The target is an ABM domain-containing protein from Pyrinomonadaceae, with the sequence: MTNNKNIVLIARLKVKKDSVERAKQAALAIVEDSRAEKGCLNYDFHQAIDDESVFIWHETWENEAAIEAHGKSKHFDAFSRQIKDLIDEPLQITLTKMVSEKARINRV

The starting binder is an antibody Fv, with the sequences: VH: QVQLQESGPGLVKPSETLSLTCAVSGYSIKDGHFVGWIRQPPGKGLEWIGSIFLFVITFYNPSLKSRVTISVDTSKNQFSLKLSSVTAADTAVYYCAGFDRNSFSIDNWGQGTLVTVSS VL: QSVLTQPPSVSAAPGQKVTISCSGSSSNSGPYYFSWYQQLPGTAPKRLIYDNNKPDSGIPDRFSGSKSGTSATLGITGLQTGDEADYYCGTSTFIRGQVFGGGTKLEIK

Computed backbone of the complex, before any changes:
């Protein structure tokens, strides 16, 4: 059985330089609730090494309906309200499908 | 009562940037509304241009994505459209739109403004 | 490129019933939620139906919507001359936005 209908969502957010820590904490606060959503297969939150004001999400969802439910969730709504005055550029979302084979957890 | 009103130049030269503003009344965009732009070439059907959700996330029609920017000015309770490198094919009535956050359908339409791309 | 197919026109006499079809050509995995919009001559569109079958506020009961699989139908009974308009179906998704049918012109003859 393949996972070819899973969707990998890459999101990028740039915040104001004086808002890095507040934005980071707001995003961290919803990680566990997002991971617990039906249809969430992966939800990882990252900070760019070369620019602390840039954050990246790597998410895997079973389908678009799962992503819609995430966007409607109370924790996403709370997050968006916390960061609306902290952002420098709007959140950029790219939907992808994984075209390589599944990641290998152990060395080959 | 939510009301949306487009404004901007009605004539744009080829290769330039089309720029429109939508004034919002009846609610505050900062409260996490879902808004965007639709266009309709004269005598033709409706085409979605793009949307912005909760002030934070933008979505664009893939066919226009490379040329489109949607932005928000919360201090003026307005949002805007910029469409770069226009041609005669971009001549249309442009509507600003409010989207239902639950159904994602369009529950409010502006009056529309005709933008003509011509020399 | 998503496609919603509507007949270019339909016609009926005052007082009669008409249906307008909307057929999706995509077999994607997401559920379809259909909406219908009325555009009277020279005006902006107005939402009639959302979530397949829910009338918008103030829409008379003679307008109805239904869904079957990837297809939707707008029904209009008790046709009035003021119903002469273009009718658009649409599907709405959170991320991919709005897809519209090509529109159907309703003529009252």
């Amino acid at each position: 059985m393949t996972n070819n209908k899973n969707i990998v969502l890459i999101a990028r957010l740039k915040v104001k330089k004086d808002s890095v820590e507040r934005a980071k904490q707001a995003a961290l606060a919803i990680v566990e609730d997002s991971r617990a959503e039906k249809g969430c297969l992966n939800y990882d939150f990252h900070q760019a090494i070369d620019d602390e004001s840039v954050f990246i999400w790597h998410e895997t969802w079973e389908n678009e309906a799962a992503i819609e439910a995430h966007g409607k969730s109370k924790h996403f709504d709370a997050f968006s309200r916390q960061i609306k005055d902290l952002i420098d550029e709007p959140l950029q979302i790219t939907l992808t499908k994984m075209v390589s084979e599944k990641a290998r957890i152990n060395r080959v | 009562q939510v009301q949306l009103q487009e404004s901007g130049p009605g004539l744009v030269k080829p290769s330039e940037t089309l720029s429109l503003t939508c004034a919002v009344s009846g609610y505050s965009i900062k409260d996490g509304h879902f808004v965007g732009w639709i266009r309709q070439p004269p005598g033709k059907g409706l085409e979605w241009i793009g949307s912005i959700f909760l002030f934070v996330i933008t979505f664009y029609n893939p066919s226009l994505k490379s040329r489109v920017t949607i932005s928000v000015d919360t201090s003026k309770n307005q949002f805007s459209l910029k469409l770069s490198s226009v041609t005669a094919a971009d001549t249309a009535v442009y509507y600003c739109a409010g989207f239902d956050r639950n159904s994602f359908s369009i529950d409010n339409w502006g009056q529309g403004t005709l933008v003509t791309v011509s020399s | 490129q998503s496609v919603l197919t509507q007949p270019p026109s339909v016609s009926a006499a005052p007082g009669q019933k008409v249906t307008i079809s909307c057929s999706g050509s995509s077999s994607n995995s997401g559920p379809y939620y259909f909406s219908w919009y009325q555009q009277l001559p020279g005006t902006a569109p107005k939402r009639l139906i959302y979530d397949n079958n829910k009338p918008d506020s103030g829409i008379p009961d003679r307008f109805s919507g239904s869904k079957s699989g990837t297809s939707a139908t707008l029904g209009i009974t008790g046709l009035q001359t003021g119903d002469e308009a273009d009718y658009y179906c649409g599907t709405s998704t959170f991320i991919r936005g709005q897809v519209f049918g090509g529109g159907t012109k309703l003529e009252i003859k």

The site is a largely helical surface running from Glu64 to Lys84, bordered by a loop carrying Leu91 and a strand carrying Ile93 and Leu95. Binder residues are marked VH or VL, unmarked residues belong to the target, and numbering is sequential along each chain rather than by an antibody scheme. All structures and binding effects described here are predicted, not measured.

The first trial combines VH Asp31 to Tyr with VH Phe104 to Trp, and predicted binding deteriorates. VH Tyr31 keeps the backbone hydrogen bond to Arg81, and VH Trp104 lies against Glu68 and Lys72 as the phenylalanine does. These unchanged contacts do not explain the loss. The starting Fv remains the working design, which is replaced only when a variant improves on it.

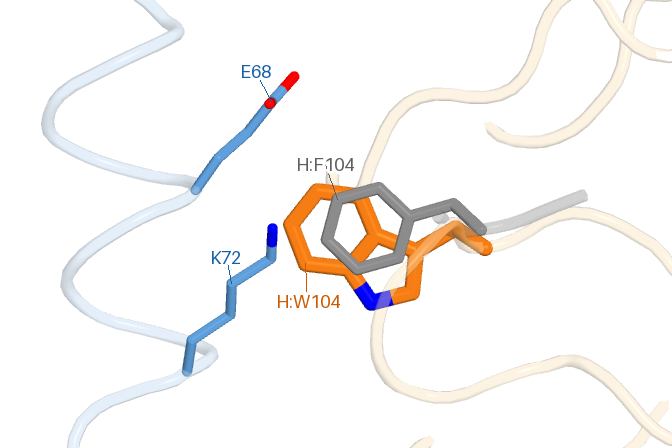
VH Phe104 to Trp beside Glu68 and Lys72, with the old side chain gray, the new one orange and target residues blue. The close-ups each come from a single predicted structure, whose polar contacts are dashed; a bond that most other predictions lack is treated as absent in the text.

VH Asn102 to Ser with VL Ile95 to Ser gives a worse predicted binder. Beforehand, the backbone of VH Asn102 bonds to Lys72, and VL Ile95 rests on Ile67 and Leu95. The variant cannot be placed reliably, but a small polar serine would plausibly cover that hydrophobic pair poorly.

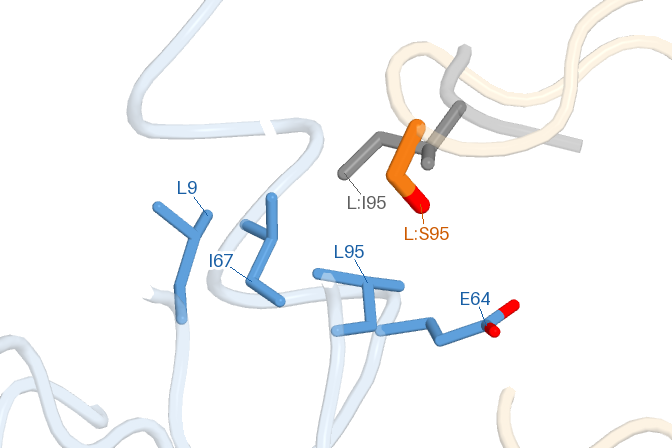
VL Ile95 to Ser, with target Leu9, Glu64, Ile67 and Leu95.

In terms of predicted binding, the variant carrying VH Ile57 to Arg and VL Phe94 to Pro is severely impaired. VH Ile57 sits among Phe76, Leu91 and Ile93, while VL Phe94 covers Glu68 and Gly71. No trustworthy complex emerges. Arginine may bring charge into a nonpolar patch, and proline may distort CDR-L3 as well as removing its ring contact.

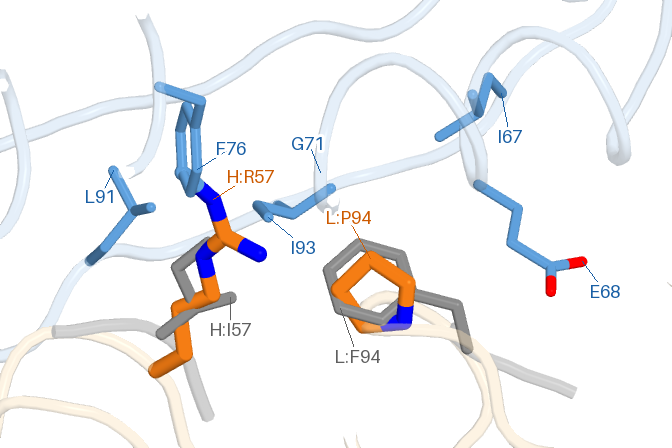
VH Ile57 to Arg and VL Phe94 to Pro, with Glu68, Gly71, Phe76, Leu91 and Ile93.

What VL Thr93 to Phe and VL Phe94 to Asn do to computed binding is reduce it. VL Thr93 only grazes Glu64 and Glu68, and the variant's arrangement is uncertain. A ring introduced one position earlier apparently does not replace the one lying on Glu68 and Gly71.

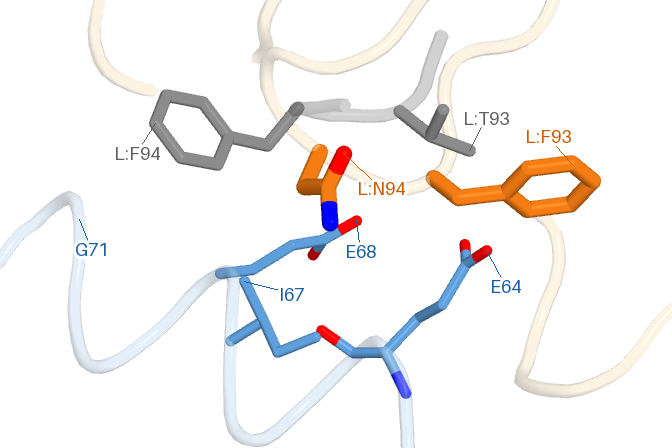
VL Thr93 to Phe and VL Phe94 to Asn, overlaid on the earlier pose near Glu64, Glu68 and Gly71.

The model indicates that VH Phe53 to Asp with VL Arg96 to Met greatly weakens the interface. The original residues provide aromatic contact with Phe76 and a salt bridge to Glu64, respectively. The new contacts are unresolved, but neither replacement has the chemistry to reproduce its predecessor's interaction.

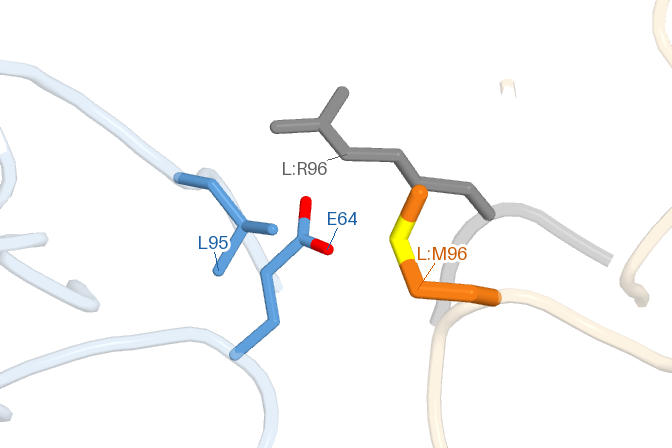
VL Arg96 to Met, with target Glu64 and Leu95.

Mutating VH Phe104 to Tyr and VL Ile95 to Arg sharply lowers predicted affinity. With no dependable structure, the fate of the VH ring against Glu68 and Lys72 is unknown. Arginine, like serine earlier, seems a poor partner for Ile67 and Leu95, although the tyrosine may also contribute.

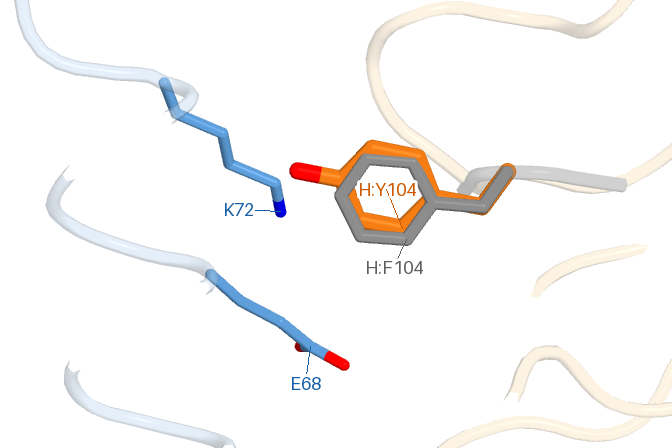
VH Phe104 to Tyr, overlaid on the earlier pose beside Glu68 and Lys72.

The next trial pairs VH Leu54 to Asn with VL Ser29 to Ala; relative to the working design, predicted binding improves. VH Leu54 leans on Phe76 and Ser80, whereas the asparagine hydrogen-bonds to Asp77, suggesting that an amide suits this polar part of the helix. VL position 29 has no stable contact in either form, though an indirect effect is possible. The backbones of VH Lys30 and VH Arg101 also gain bonds to Arg81 and Lys72, respectively. Both mutations are carried forward.

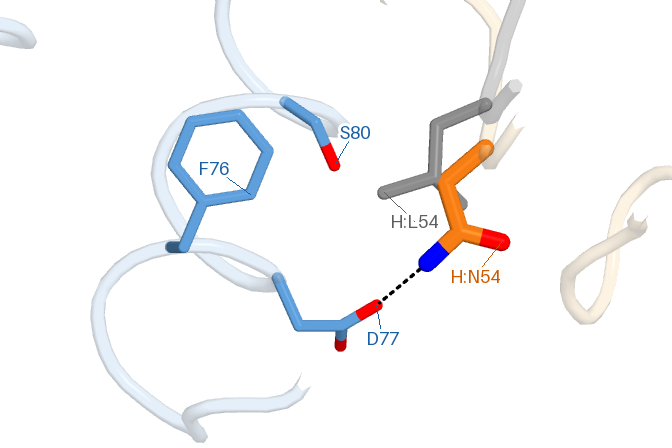
VH Leu54 to Asn, with Phe76, Asp77 and Ser80.

VH Asp31 to Ser with VH Phe55 to Tyr yields a poorer binder in the prediction. VH Ser31 preserves the backbone bond to Arg81. VH Phe55 now spans Ser80, Arg81 and Lys84, but tyrosine retains only Lys84, so its hydroxyl may hinder the ring from lying along the helix.

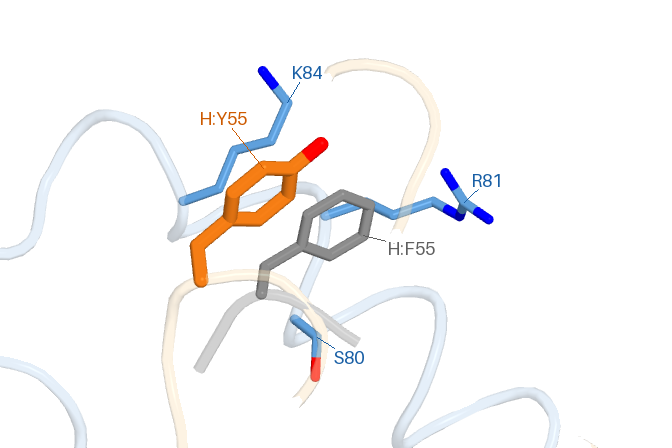
VH Phe55 to Tyr, with Ser80, Arg81 and Lys84.

As for modelled binding, the variant with VL Thr93 to Ser and VL Arg96 to His is improved. The threonine's marginal contact with Glu64 gives way to a serine hydrogen bond to Glu68, and histidine replaces the salt bridge to Glu64 with a hydrogen bond. This acidic patch thus appears not to require arginine. The binder also shifts, bringing VH Phe53 onto Phe76 and VH Ile57 onto Leu91, so the gain may be distributed. Both mutations join the working design.

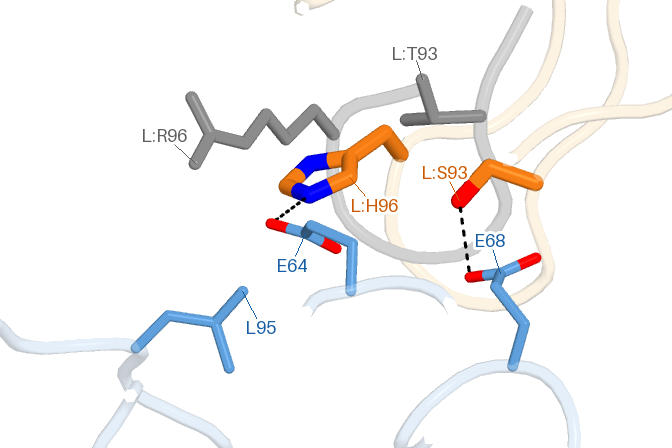
VL Thr93 to Ser and VL Arg96 to His, with target Glu64, Glu68 and Leu95.

The expected effect of VH Val56 to Ile, VH Phe104 to Leu and VL Ile95 to Leu is to improve binding. As the pose shifts, VH Ile56 loses the valine's backbone pairing with Leu91 but adds Phe76 and Phe79 to Ser80, Ile83 and Lys84. VL Leu95 keeps target Ile67 and Leu95 and reaches Glu64, while VH Leu104 only brushes Glu68 and the Lys72 on which the ring rested. Fuller hydrophobic packing by VH Ile56 is a plausible cause, though not an isolated one. All three are retained.

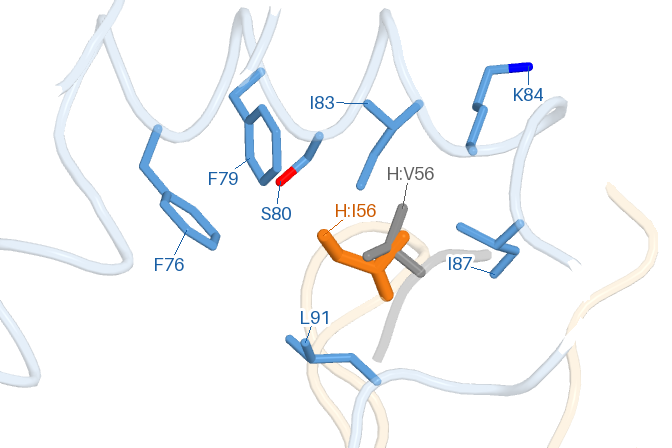
VH Val56 to Ile, with Phe76, Phe79, Ser80, Ile83, Lys84, Ile87 and Leu91.

According to the model, VH Thr58 to Ile with VL Pro31 to Tyr weakens the interface. Isoleucine touches Pro90 but lacks the hydroxyl that bonds to the Leu91 backbone. Tyrosine reaches Glu64 and Ala65 from a previously unengaged position, while neighbouring VL Tyr32 loses Glu64. VH Phe53 and VH Arg101 also lose contacts with Lys72, so the new packing may come at the expense of more useful interactions.

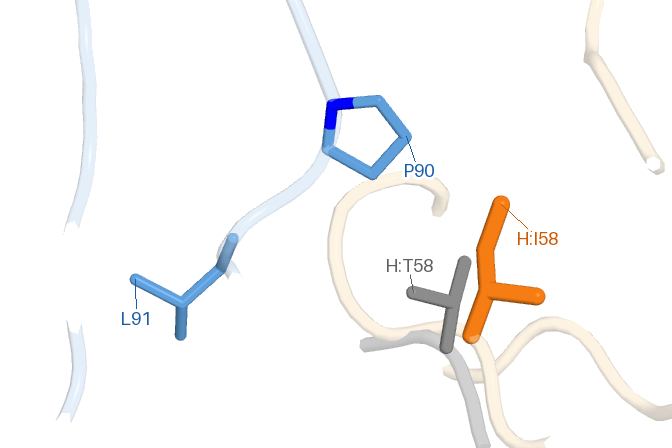
VH Thr58 to Ile, with Pro90 and Leu91.

Changing VH Ile57 to Leu and VH Asn102 to Asp raises predicted affinity. Leucine keeps the contact with Phe76. Aspartate lightly approaches Lys72, where the asparagine by now has no lasting contact, and VH Arg101 engages that lysine more closely. Charge complementarity may help, despite the loss of hydrogen bonds from VH Thr58 and VL Ser93. Both mutations are kept.

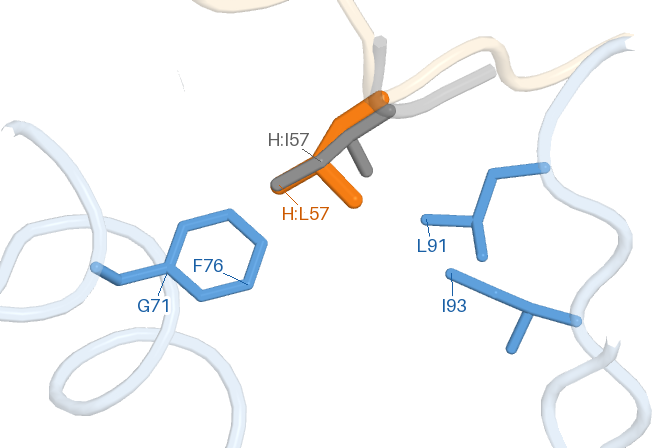
VH Ile57 to Leu, with Gly71, Phe76, Leu91 and Ile93.

With VL Phe94 to Tyr and VL Leu95 to Phe, predicted binding deteriorates markedly. VL Tyr94 exchanges Lys72 for Gly71 and adds a backbone bond to Glu68, while VL Phe95 adds Ile93 to the leucine's partners. Across the interface, however, VH Lys30 and VH Phe55 lose Arg81, and VH Phe53 loses Lys72. Extra bulk in CDR-L3 may compromise the seating of VH.

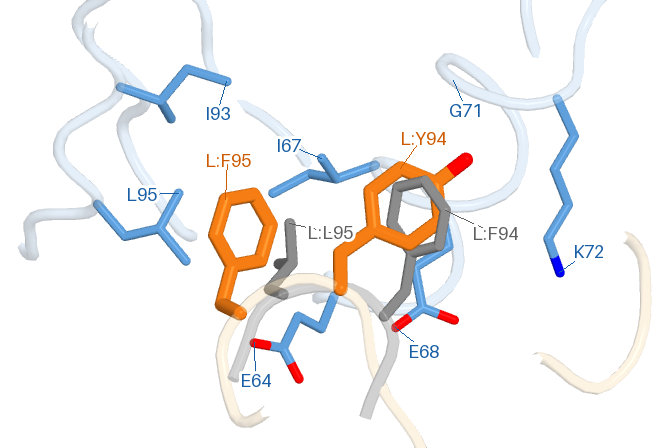
VL Phe94 to Tyr and VL Leu95 to Phe, with target Ile67, Glu68, Gly71, Lys72, Ile93 and Leu95.

VH Asp31 to Ser, VH Phe55 to Leu and VH Leu104 to Val together make a worse predicted binder. Serine trades the backbone bond to Arg81 for a side-chain one and touches Asp77. VH Leu55 keeps Lys84 but not Arg81, and VH Val104 scarcely reaches Glu68, which the leucine contacts. The smaller hydrophobic side chains may cost more than the new contacts return.

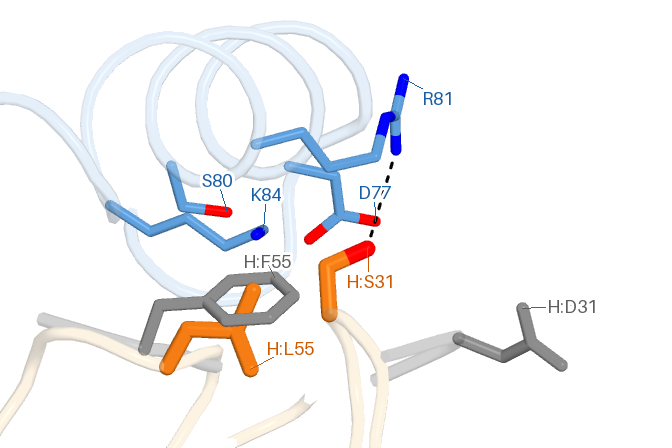
VH Asp31 to Ser and VH Phe55 to Leu near Asp77, Ser80, Arg81 and Lys84, with the old binder overlaid on the new pose.

In computed binding, the variant bearing VH Phe55 to Leu and VL Tyr32 to Leu is impaired. VH Leu55 again misses Arg81. VL Tyr32 both lies against Glu64 and hydrogen-bonds to it, whereas leucine, shorter and without a hydroxyl, makes no persistent contact. Either loss could account for the result.

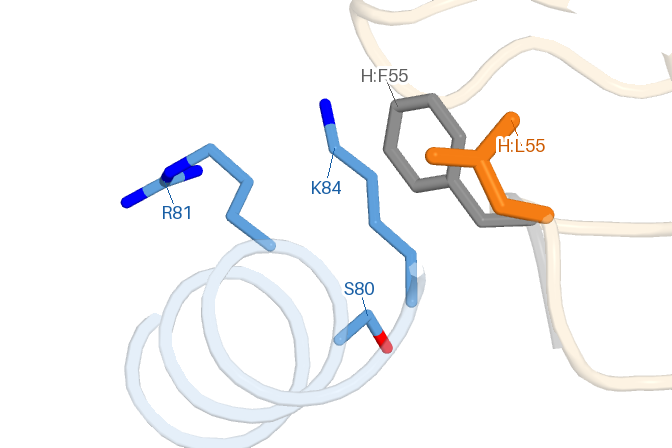
VH Phe55 to Leu, with Ser80, Arg81 and Lys84.

What VH Arg101 to Lys and VL Tyr32 to Leu are predicted to do is reduce binding. Lysine keeps the bond from its own backbone to Lys72, but loses arginine's packing and its side-chain bond to the Lys72 backbone, suggesting that charge alone is no substitute. VL Leu32 again gives up Glu64, so the two effects cannot be separated.

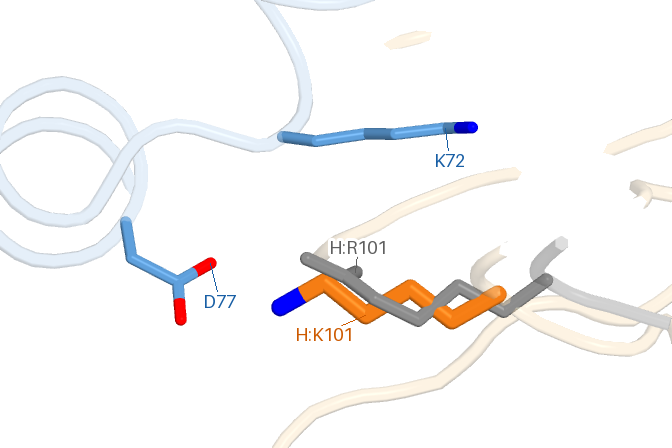
VH Arg101 to Lys, with Lys72 and Asp77.

In the model, VH Phe34 to Pro with VH Phe55 to Leu weakens the interface severely. VH Leu55 once more retains only Lys84. VH position 34 has no steady contact before or after, yet VH Lys30, VH Phe53 and VH Asn54 lose their respective interactions with Arg81, Lys72 and Asp77. Proline may disturb the structure supporting these loops.

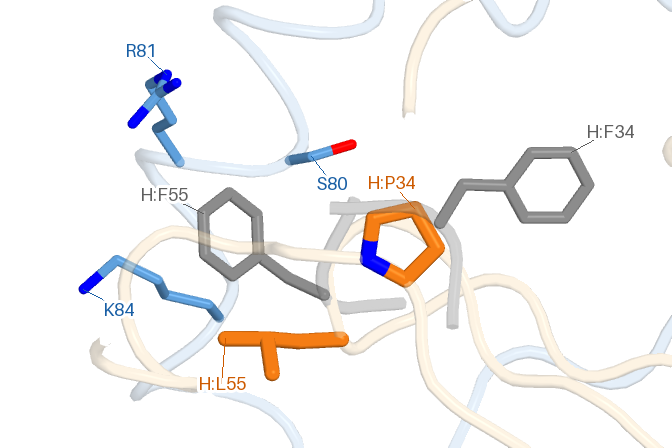
VH Phe34 to Pro and VH Phe55 to Leu, with Ser80, Arg81 and Lys84.

The best design overall is the working design from the twelfth trial, predicted to bind far better than the start through a confidently modelled interface. Its new residues are Asn54, Ile56, Leu57, Asp102 and Leu104 in VH, and Ala29, Ser93, Leu95 and His96 in VL. Its sequences are: VH: QVQLQESGPGLVKPSETLSLTCAVSGYSIKDGHFVGWIRQPPGKGLEWIGSIFNFILTFYNPSLKSRVTISVDTSKNQFSLKLSSVTAADTAVYYCAGFDRDSLSIDNWGQGTLVTVSS VL: QSVLTQPPSVSAAPGQKVTISCSGSSSNAGPYYFSWYQQLPGTAPKRLIYDNNKPDSGIPDRFSGSKSGTSATLGITGLQTGDEADYYCGTSSFLHGQVFGGGTKLEIK

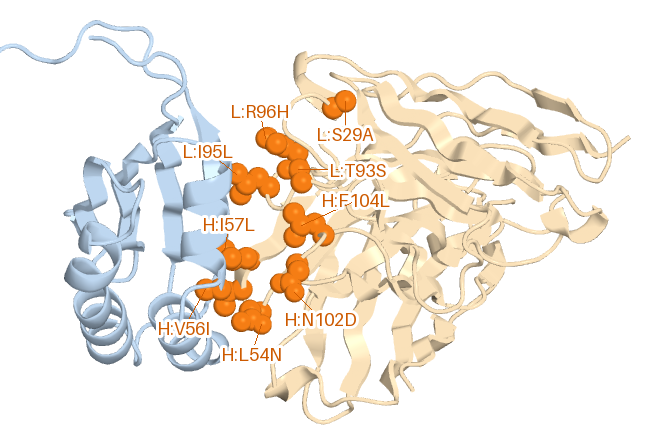
The whole final complex, with the target pale blue, the binder pale orange and side chains that differ from the start as orange spheres.

Against this target, the predictions favor aliphatic side chains on the hydrophobic patches: VH Ile56 among Phe76, Phe79, Ile83 and Ile87, VH Leu57 on Phe76, and VL Leu95 on target Ile67 and Leu95. They favor phenylalanine along the stems of charged residues, with VH Phe53 on Lys72, VH Phe55 on Arg81 and Lys84, and VL Phe94 on Glu68 and Lys72. Hydrogen-bonding groups complete the interface, with VH Asn54 facing Asp77, VH Arg101 facing Lys72, VL Tyr32 and VL His96 facing Glu64, and the CDR-H1 backbone facing Arg81.

They disfavor polar or charged replacements at VH position 57 and VL position 95, added bulk in CDR-L3, replacement of VH Phe55 or VL Tyr32, and proline in place of VH Phe34 or VL Phe94. Because every trial changes several residues, these predicted preferences are firmer for the combinations than for any single mutation.